Designing an antibody Fv against a DUF2147 domain-containing protein

How does an antibody accommodate acids, bases, exposed backbone and hydrophobic side chains, all on a few strands and their adjoining loops? That was the chemical problem posed by this site on a DUF2147 domain-containing protein from Hyphomicrobiales. Every structure and binding outcome here was predicted by computation, and none came from an assay.

The target sequence: MTTTLSMGAGRTGLAALAALLILGAGPASADPAGQWTTPKARVKISDCGGGLCATVIALNEPNDADGQPKVDRNNPDKAKQNRPIIGLSILTGMKPSGDQWLGRIYNPEDGRTYKAYVTEQGGALKVQGCALGGLVCKTQVWKRG

The starting Fv: VH: QVQLQQSGADLVRPGASVKLSCTASGFTLTSYAMHWVKQRPEQGLEWIGRIRPSSGATKYAPKFQDKATLTADTSSNTAYLQLSSLTSEDTAVYYCGRESKAISWGQGTTLTVSS VL: DIVMTQSQKLMSTSVGDRVSITCKASQIILILVAWYQQKPGQSPKPLIYLASSRHTGVPDRFTGSGSGTDFTLTINNVQSDDLADYFCLQNFDDPLTFGAGTKLELK

Predicted structure:
Amino acid sequence: MTTTLSMGAGRTGLAALAALLILGAGPASADPAGQWTTPKARVKISDCGGGLCATVIALNEPNDADGQPKVDRNNPDKAKQNRPIIGLSILTGMKPSGDQWLGRIYNPEDGRTYKAYVTEQGGALKVQGCALGGLVCKTQVWKRG
Amino acid sequence: QVQLQQSGADLVRPGASVKLSCTASGFTLTSYAMHWVKQRPEQGLEWIGRIRPSSGATKYAPKFQDKATLTADTSSNTAYLQLSSLTSEDTAVYYCGRESKAISWGQGTTLTVSS
Amino acid sequence: DIVMTQSQKLMSTSVGDRVSITCKASQIILILVAWYQQKPGQSPKPLIYLASSRHTGVPDRFTGSGSGTDFTLTINNVQSDDLADYFCLQNFDDPLTFGAGTKLELK
Repeated sequence: MTTTLSMGAGRTGLAALAALLILGAGPASADPAGQWTTPKARVKISDCGGGLCATVIALNEPNDADGQPKVDRNNPDKAKQNRPIIGLSILTGMKPSGDQWLGRIYNPEDGRTYKAYVTEQGGALKVQGCALGGLVCKTQVWKRG
Repeated sequence: QVQLQQSGADLVRPGASVKLSCTASGFTLTSYAMHWVKQRPEQGLEWIGRIRPSSGATKYAPKFQDKATLTADTSSNTAYLQLSSLTSEDTAVYYCGRESKAISWGQGTTLTVSS
Repeated sequence: DIVMTQSQKLMSTSVGDRVSITCKASQIILILVAWYQQKPGQSPKPLIYLASSRHTGVPDRFTGSGSGTDFTLTINNVQSDDLADYFCLQNFDDPLTFGAGTKLELK
């Protein structure tokens, strides 16, 4: 079941006037804000300027082999290599586009940023990161909670 | 400069309604969630609710569900808090706040409800 | 609702000291805690978000720590300008809830 997202959560005409004044939900897609479980982490999607961001709030494996908190050591910018993974925004600039959300997803394992396509489906998020040229895409399913 | 300019102090009678405003400068409301809180000296800070102006989606704390209405006018870059059926318990300072990583608050509006 | 408890209501200190203000959540909230400073007659100002990240413009002498349920705001080298109320806020679950505050005063 695909929600065709347009103006207003309200489906009724007069409620649309009230909704525009009171709540006005239902335009774009389902709201991905909130907490989500990824394969390796728990993230919170929230407003962060210029769209929505997913920030790492917990890791399944929070420490490296030396027992130290994991850091962003594969970042191409050496000044960022010592920043903790917990607290890092890995998905940024998420804006509605049709029935999905488009943004950027950063992968700390390879230090690269990809175009992100995010779709809400049945209480889950399908998060797809694609390399330039569109030939390679990787997909994760994030579960609400 | 990022700023939230709130409407001035207001003195109102019990039973009335009031609409408090919060105008943003230096950023566009549609890029952030906006929060409202109530502060009283003996009760501290209480969260009223949040609105996402890009969609108009709202969430309220249960105790404010029938008291408060959050709206936003994106053309004027202004968020609003409407309080209905005012009583002396509504006397407080009210803050609006922009959520990015942290919530940054406006200067506050003092509301006094007195007969 | 998540209760945020600050057991210290009032703390007295001297310029140059190190002060630690604590906040305890009634359930696990991971790192979703912010710390605020509020001076008399002013709005709250953000100091720390995500338990340990400094908000823009906040001096290094303010540090936050903790995860789970126990959180600490540490002020190193206390300055006279640090006279204020300090409180925590959880943004883990709605409704957002605040600690009752810890007033820091200088002797």

Numbering ran sequentially along each chain, and antibody residues are marked VH or VL. At the start, VH R52 formed salt bridges with target D31 and D47, while VH Y32 rested on target G49. VL L30, I31 and L32 gathered around target I57, VL N91 hydrogen-bonded to target K44, and VL F92 met target Q35. A script chose the changes, each time applying them to the best design so far, which we will call the incumbent.

1. We begin with VL N91Y, for which predicted affinity fell. The asparagine had hydrogen-bonded to target K44 through both backbone and side chain, whereas the tyrosine variant could not be placed reliably. The ring may have been too bulky for this polar spot. The starting design remained the incumbent.

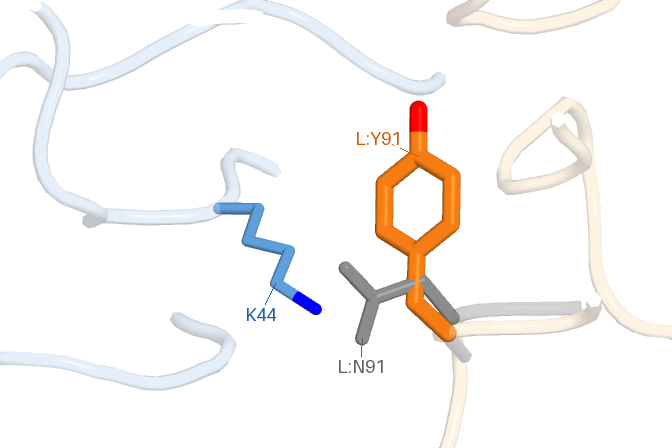
VL N91Y beside target K44, with the old side chain in gray, the new one in orange and the target in blue. Each close-up shows one of several predicted models, with close polar atoms joined by dashes; the text follows the consensus of the predictions, so the two can differ.

2. Combining VH A57S with VL I31L gave a far poorer predicted binder. VH A57 had only grazed target A25, while VL I31 had lain against target I57 and I86. No dependable binding geometry emerged afterwards. Leucine's different branching may have spoiled that hydrophobic fit, but neither change was tested alone.

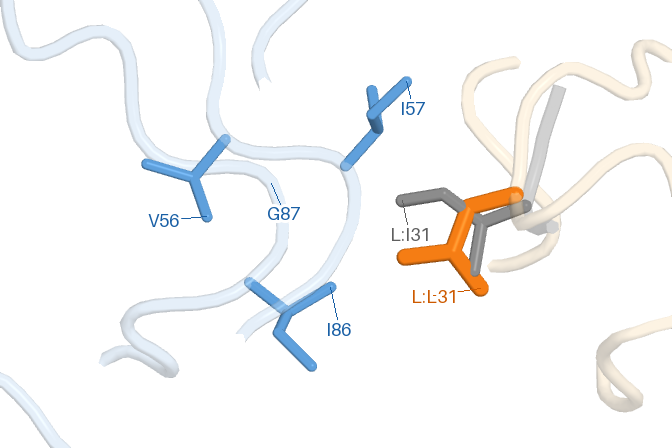
VL I31L, laid onto the earlier design's pose, near target V56, I57, I86 and G87.

3. With VH K101R and VL N91D, predicted affinity rose. VL D91 kept the backbone hydrogen bond to target K44 and replaced the side-chain hydrogen bond with a salt bridge. VH 101 traded a glancing contact with target S89 for equally light ones with target D47 and C48. Pairing an acid with the lysine was a plausible source of the gain, although the changes came together and the pose also shifted, bringing VH E99 near the like-charged target D47. Both changes were carried forward.

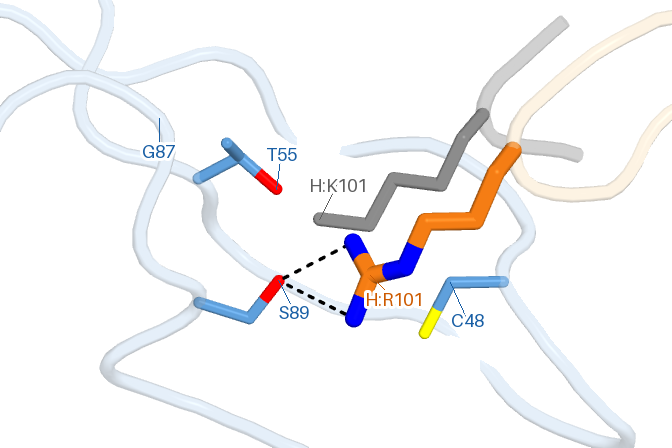
VH K101R with target C48, T55, G87 and S89.

4. Next came VH S31G, A33E and S100D, and the modelled interface improved. Where the serine had merely brushed the target, VH D100 packed against target C48 and hydrogen-bonded to the backbone of target G49. VH R101 also settled onto that cysteine. These gains may have outweighed two apparent costs: VH G31 touched target G50 more loosely, and VH E33, while keeping its backbone bond to target D47, put another negative charge beside it. All three changes entered the incumbent.

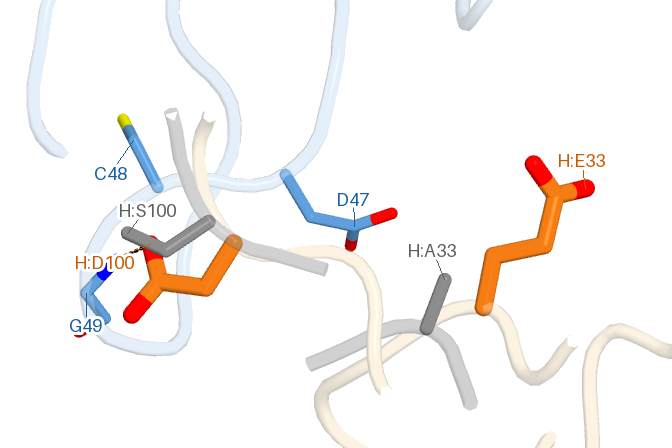
VH S100D and A33E alongside target D47, C48 and G49.

5. The variant with VH R52K and R101K came out far behind in the prediction. VH K52 kept a salt bridge to target D47 but only packed against target D31. VH R101 had made a backbone-to-backbone bond with target D47, packed against target C48 and hydrogen-bonded to target S89; the lysine just skimmed that aspartate. The repulsive contact of VH E99 disappeared, yet that did not compensate. Since both changes preserved charge, arginine's broad guanidinium group seemed to offer something more.

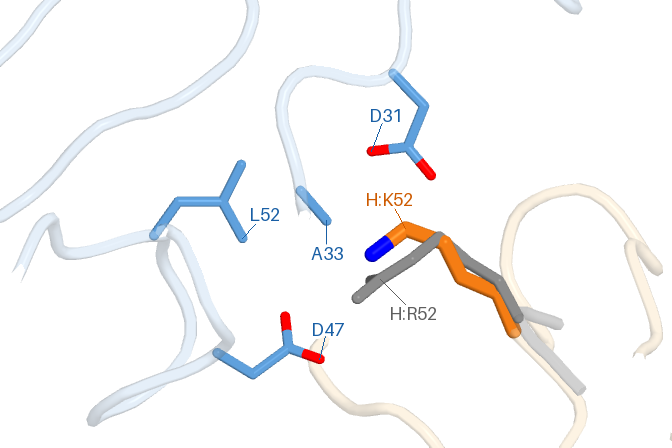
VH R52K among target D31, A33, D47 and L52.

6. For VH R52Y together with VL D91N, predicted affinity was far lower. These changes removed the charges behind the salt bridges to target D31, D47 and K44, and the Fv's placement became uncertain. The starting design had docked with asparagine at VL 91, so suspicion fell on the tyrosine or on the combined loss.

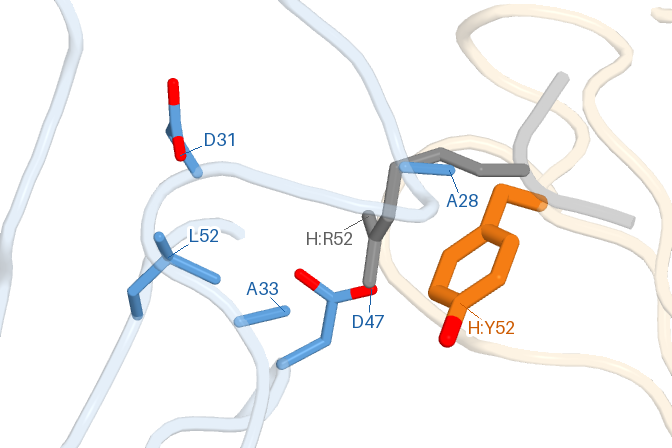
VH R52Y with target A28, D31, A33, D47 and L52.

7. What about VH R52K alone? Predicted affinity fell. The lysine lay against target D31 but made neither of arginine's salt bridges, suggesting that a single ammonium group could not span the two acids. The drop was smaller than in variant 5, which implied that VH R101K had added to the damage there.

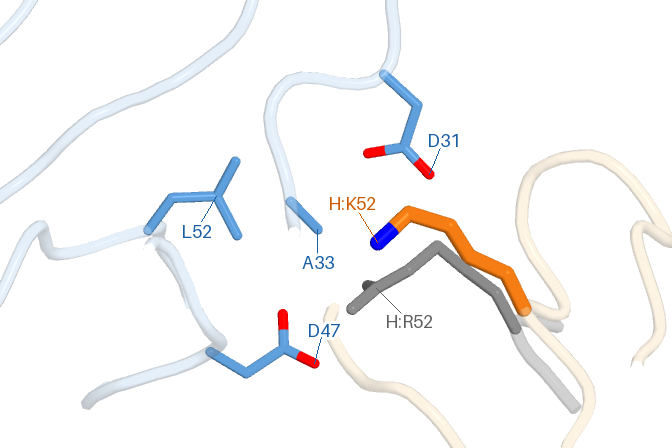
VH R52K beside target D31, A33, D47 and L52.

8. When VH R52K was joined by VH E99K, the modelled interface deteriorated sharply. You might expect reversing the negative charge near target D47 to help. However, the arginine bridging target D31 and D47 was gone too, and no trustworthy complex emerged to show what either lysine did.

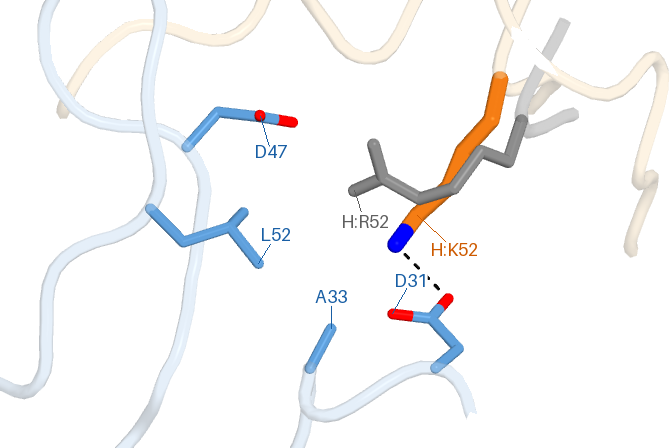
VH R52K in the vicinity of target D31, A33, D47 and L52.

9. VH R52P, VL L32N and VL F92L made a much poorer predicted binder. The original residues had, respectively, bridged target D31 and D47, packed against target K44 and I57, and met target Q35 through packing and a backbone hydrogen bond. With all three replaced, the binding mode was unresolved, and the loss could not be apportioned.

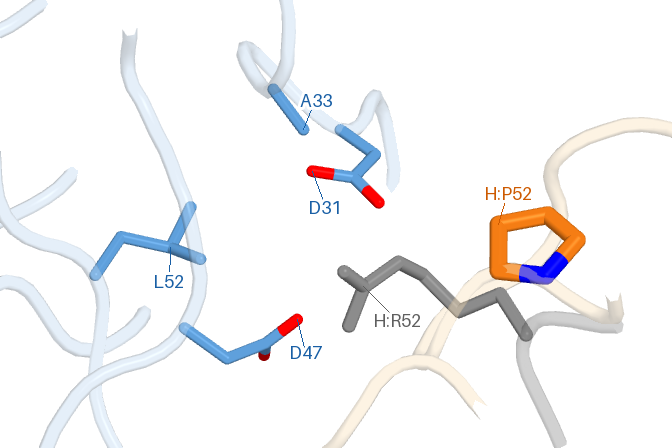
VH R52P, superposed on the earlier design's pose, with target D31, A33, D47 and L52.

10. The single change VH E99N, made on the incumbent from variant 4, came out ahead in the prediction. Glutamate had held a negative charge close to target D47, and asparagine formed a hydrogen bond with it instead. The likely lesson was that a neutral donor had turned repulsion into attraction. This variant became the incumbent.

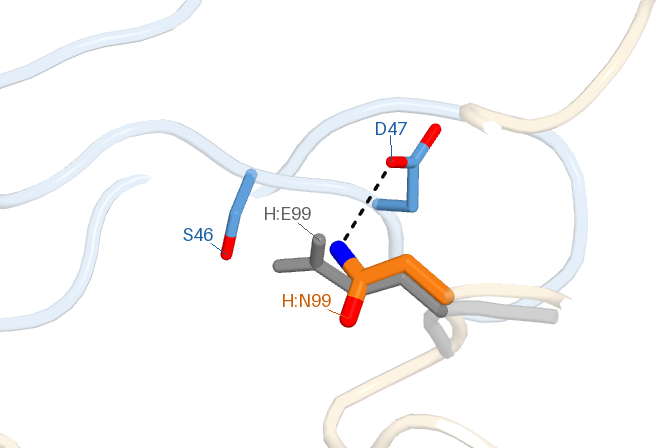
VH E99N next to target S46 and D47.

11. With VH Y32F, predicted affinity was essentially unchanged. Phenylalanine still lay against target G49 and G50 but lacked tyrosine's hydrogen bond to the latter's backbone. Glycines leave the backbone open to a flat ring, and the hydroxyl apparently added little. The incumbent kept its tyrosine.

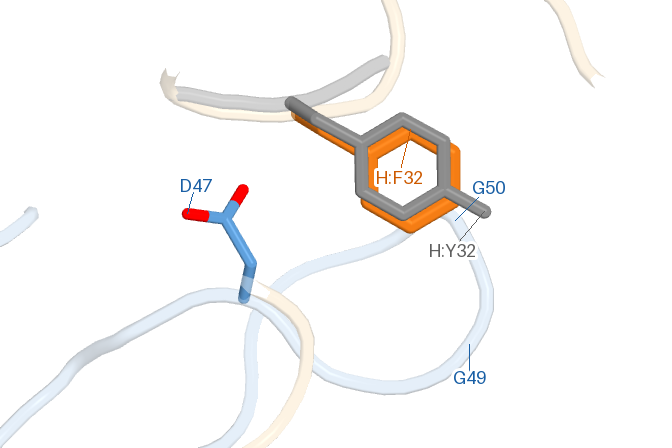
VH Y32F with target D47, G49 and G50.

12. VH G31L came out about level in the prediction. Glycine had made only faint contact with target D47 and G50, whereas leucine packed against the latter. That extra packing brought no evident benefit, and the glycine stayed.

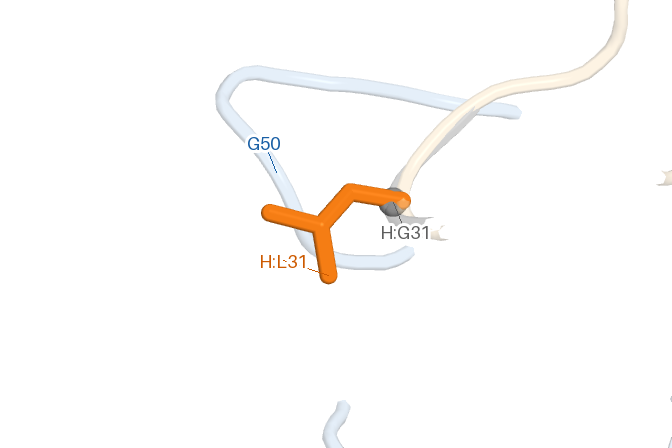
VH G31L beside target G50.

13. On pairing VH L29S with VL L30A, predicted affinity fell steeply. VL L30 had covered target I57 and A58, while VH L29 had made no consistent target contact. The variant found no convincing orientation. Alanine may have been too small for the hydrophobic patch, or serine may have unsettled the VH loop from within.

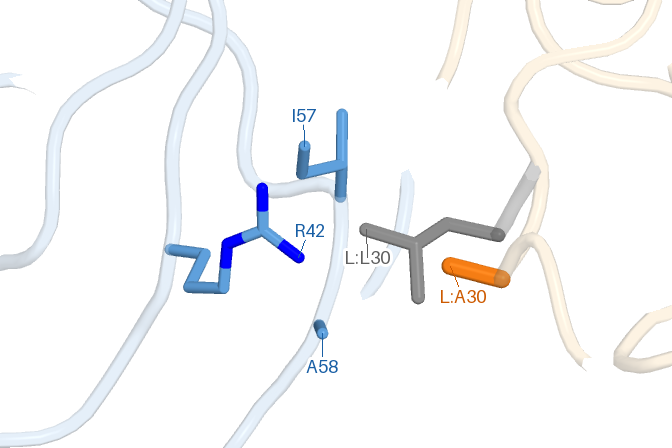
VL L30A near target R42, I57 and A58.

14. VH E33F with VL D91Q finished far behind in the prediction. The first removed an acid near target D47, at a position whose backbone bonded to that residue, and the second removed the charge paired with target K44. No reliable structure was available to explain the result, so crowding by the ring and loss of the salt bridge both remained possible causes.

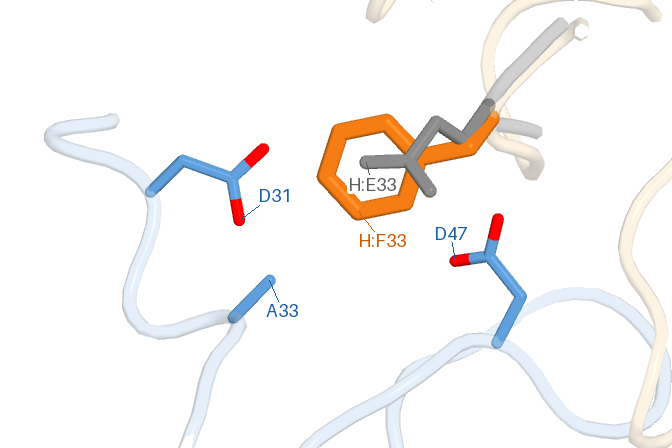
VH E33F with target D31, A33 and D47.

15. With VH R52H and D100Y, the modelled interface deteriorated greatly. Histidine, shorter and mostly neutral, was unlikely to reproduce arginine's bridges to target D31 and D47. Tyrosine put a large ring where aspartate had fitted against target C48 and G49. Either could have contributed, and the docking was too uncertain to tell.

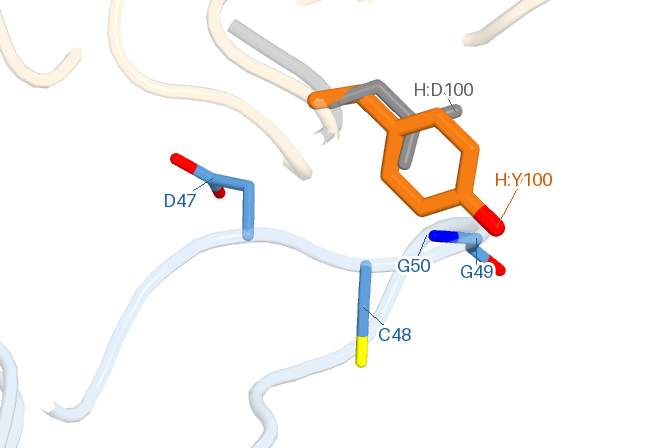
VH D100Y, overlaid on the earlier design's pose, with target D47, C48, G49 and G50.

16. For VH D100W plus VL L30I, predicted affinity was much lower. Tryptophan replaced the small hydrogen-bond acceptor facing target G49, and isoleucine reshaped the side chain resting on target I57 and A58. The new contacts could not be established. As in variant 15, bulk at VH 100 was a reasonable suspect, though never isolated.

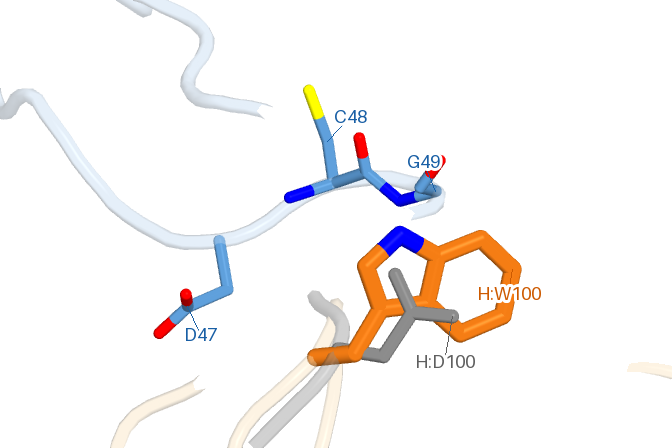
VH D100W, placed on the earlier design's pose, near target D47, C48 and G49.

So the best design overall was variant 10, a far better predicted binder than the start, with a confidently modelled interface. It carried VH S31G, A33E, E99N, S100D and K101R, together with VL N91D.

Its sequence: VH: QVQLQQSGADLVRPGASVKLSCTASGFTLTGYEMHWVKQRPEQGLEWIGRIRPSSGATKYAPKFQDKATLTADTSSNTAYLQLSSLTSEDTAVYYCGRNDRAISWGQGTTLTVSS VL: DIVMTQSQKLMSTSVGDRVSITCKASQIILILVAWYQQKPGQSPKPLIYLASSRHTGVPDRFTGSGSGTDFTLTINNVQSDDLADYFCLQDFDDPLTFGAGTKLELK

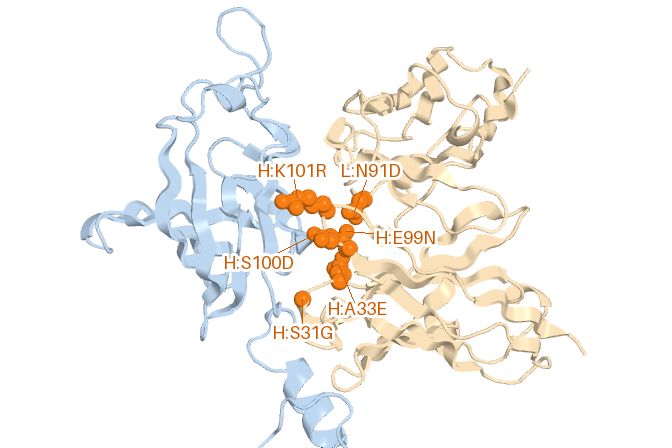
The whole final complex, with the target in pale blue, the Fv in pale orange and the side chains that differ from the start as orange spheres.

What, then, did this target want? Around target D31 and D47, the predictions favored arginine at VH 52 to bridge both acids, and a neutral hydrogen-bond donor, asparagine, at VH 99. Single changes supported both preferences. VH E33 also bonded to target D47 through its backbone, but its acidic side chain was never shown to help.

Along target C48 to G50, the favored arrangement had a small acceptor at VH 100 and arginine at VH 101, although both arrived with other changes. Either tyrosine or phenylalanine served at VH 32, and VH 31 accepted glycine or leucine.

Across the rest of the site, the predictions favored aspartate at VL 91 facing target K44, aliphatic side chains at VL 30, 31 and 32 around target I57, and VL F92 against target Q35. Those preferences rested mostly on contacts and combined changes.

The predictions argued against replacing VH R52, even with lysine, leaving an acid at VH 99, or putting tyrosine at VL 91. More tentatively, they disfavored large rings at VH 100 and any trimming or reshaping of the VL hydrophobic cluster.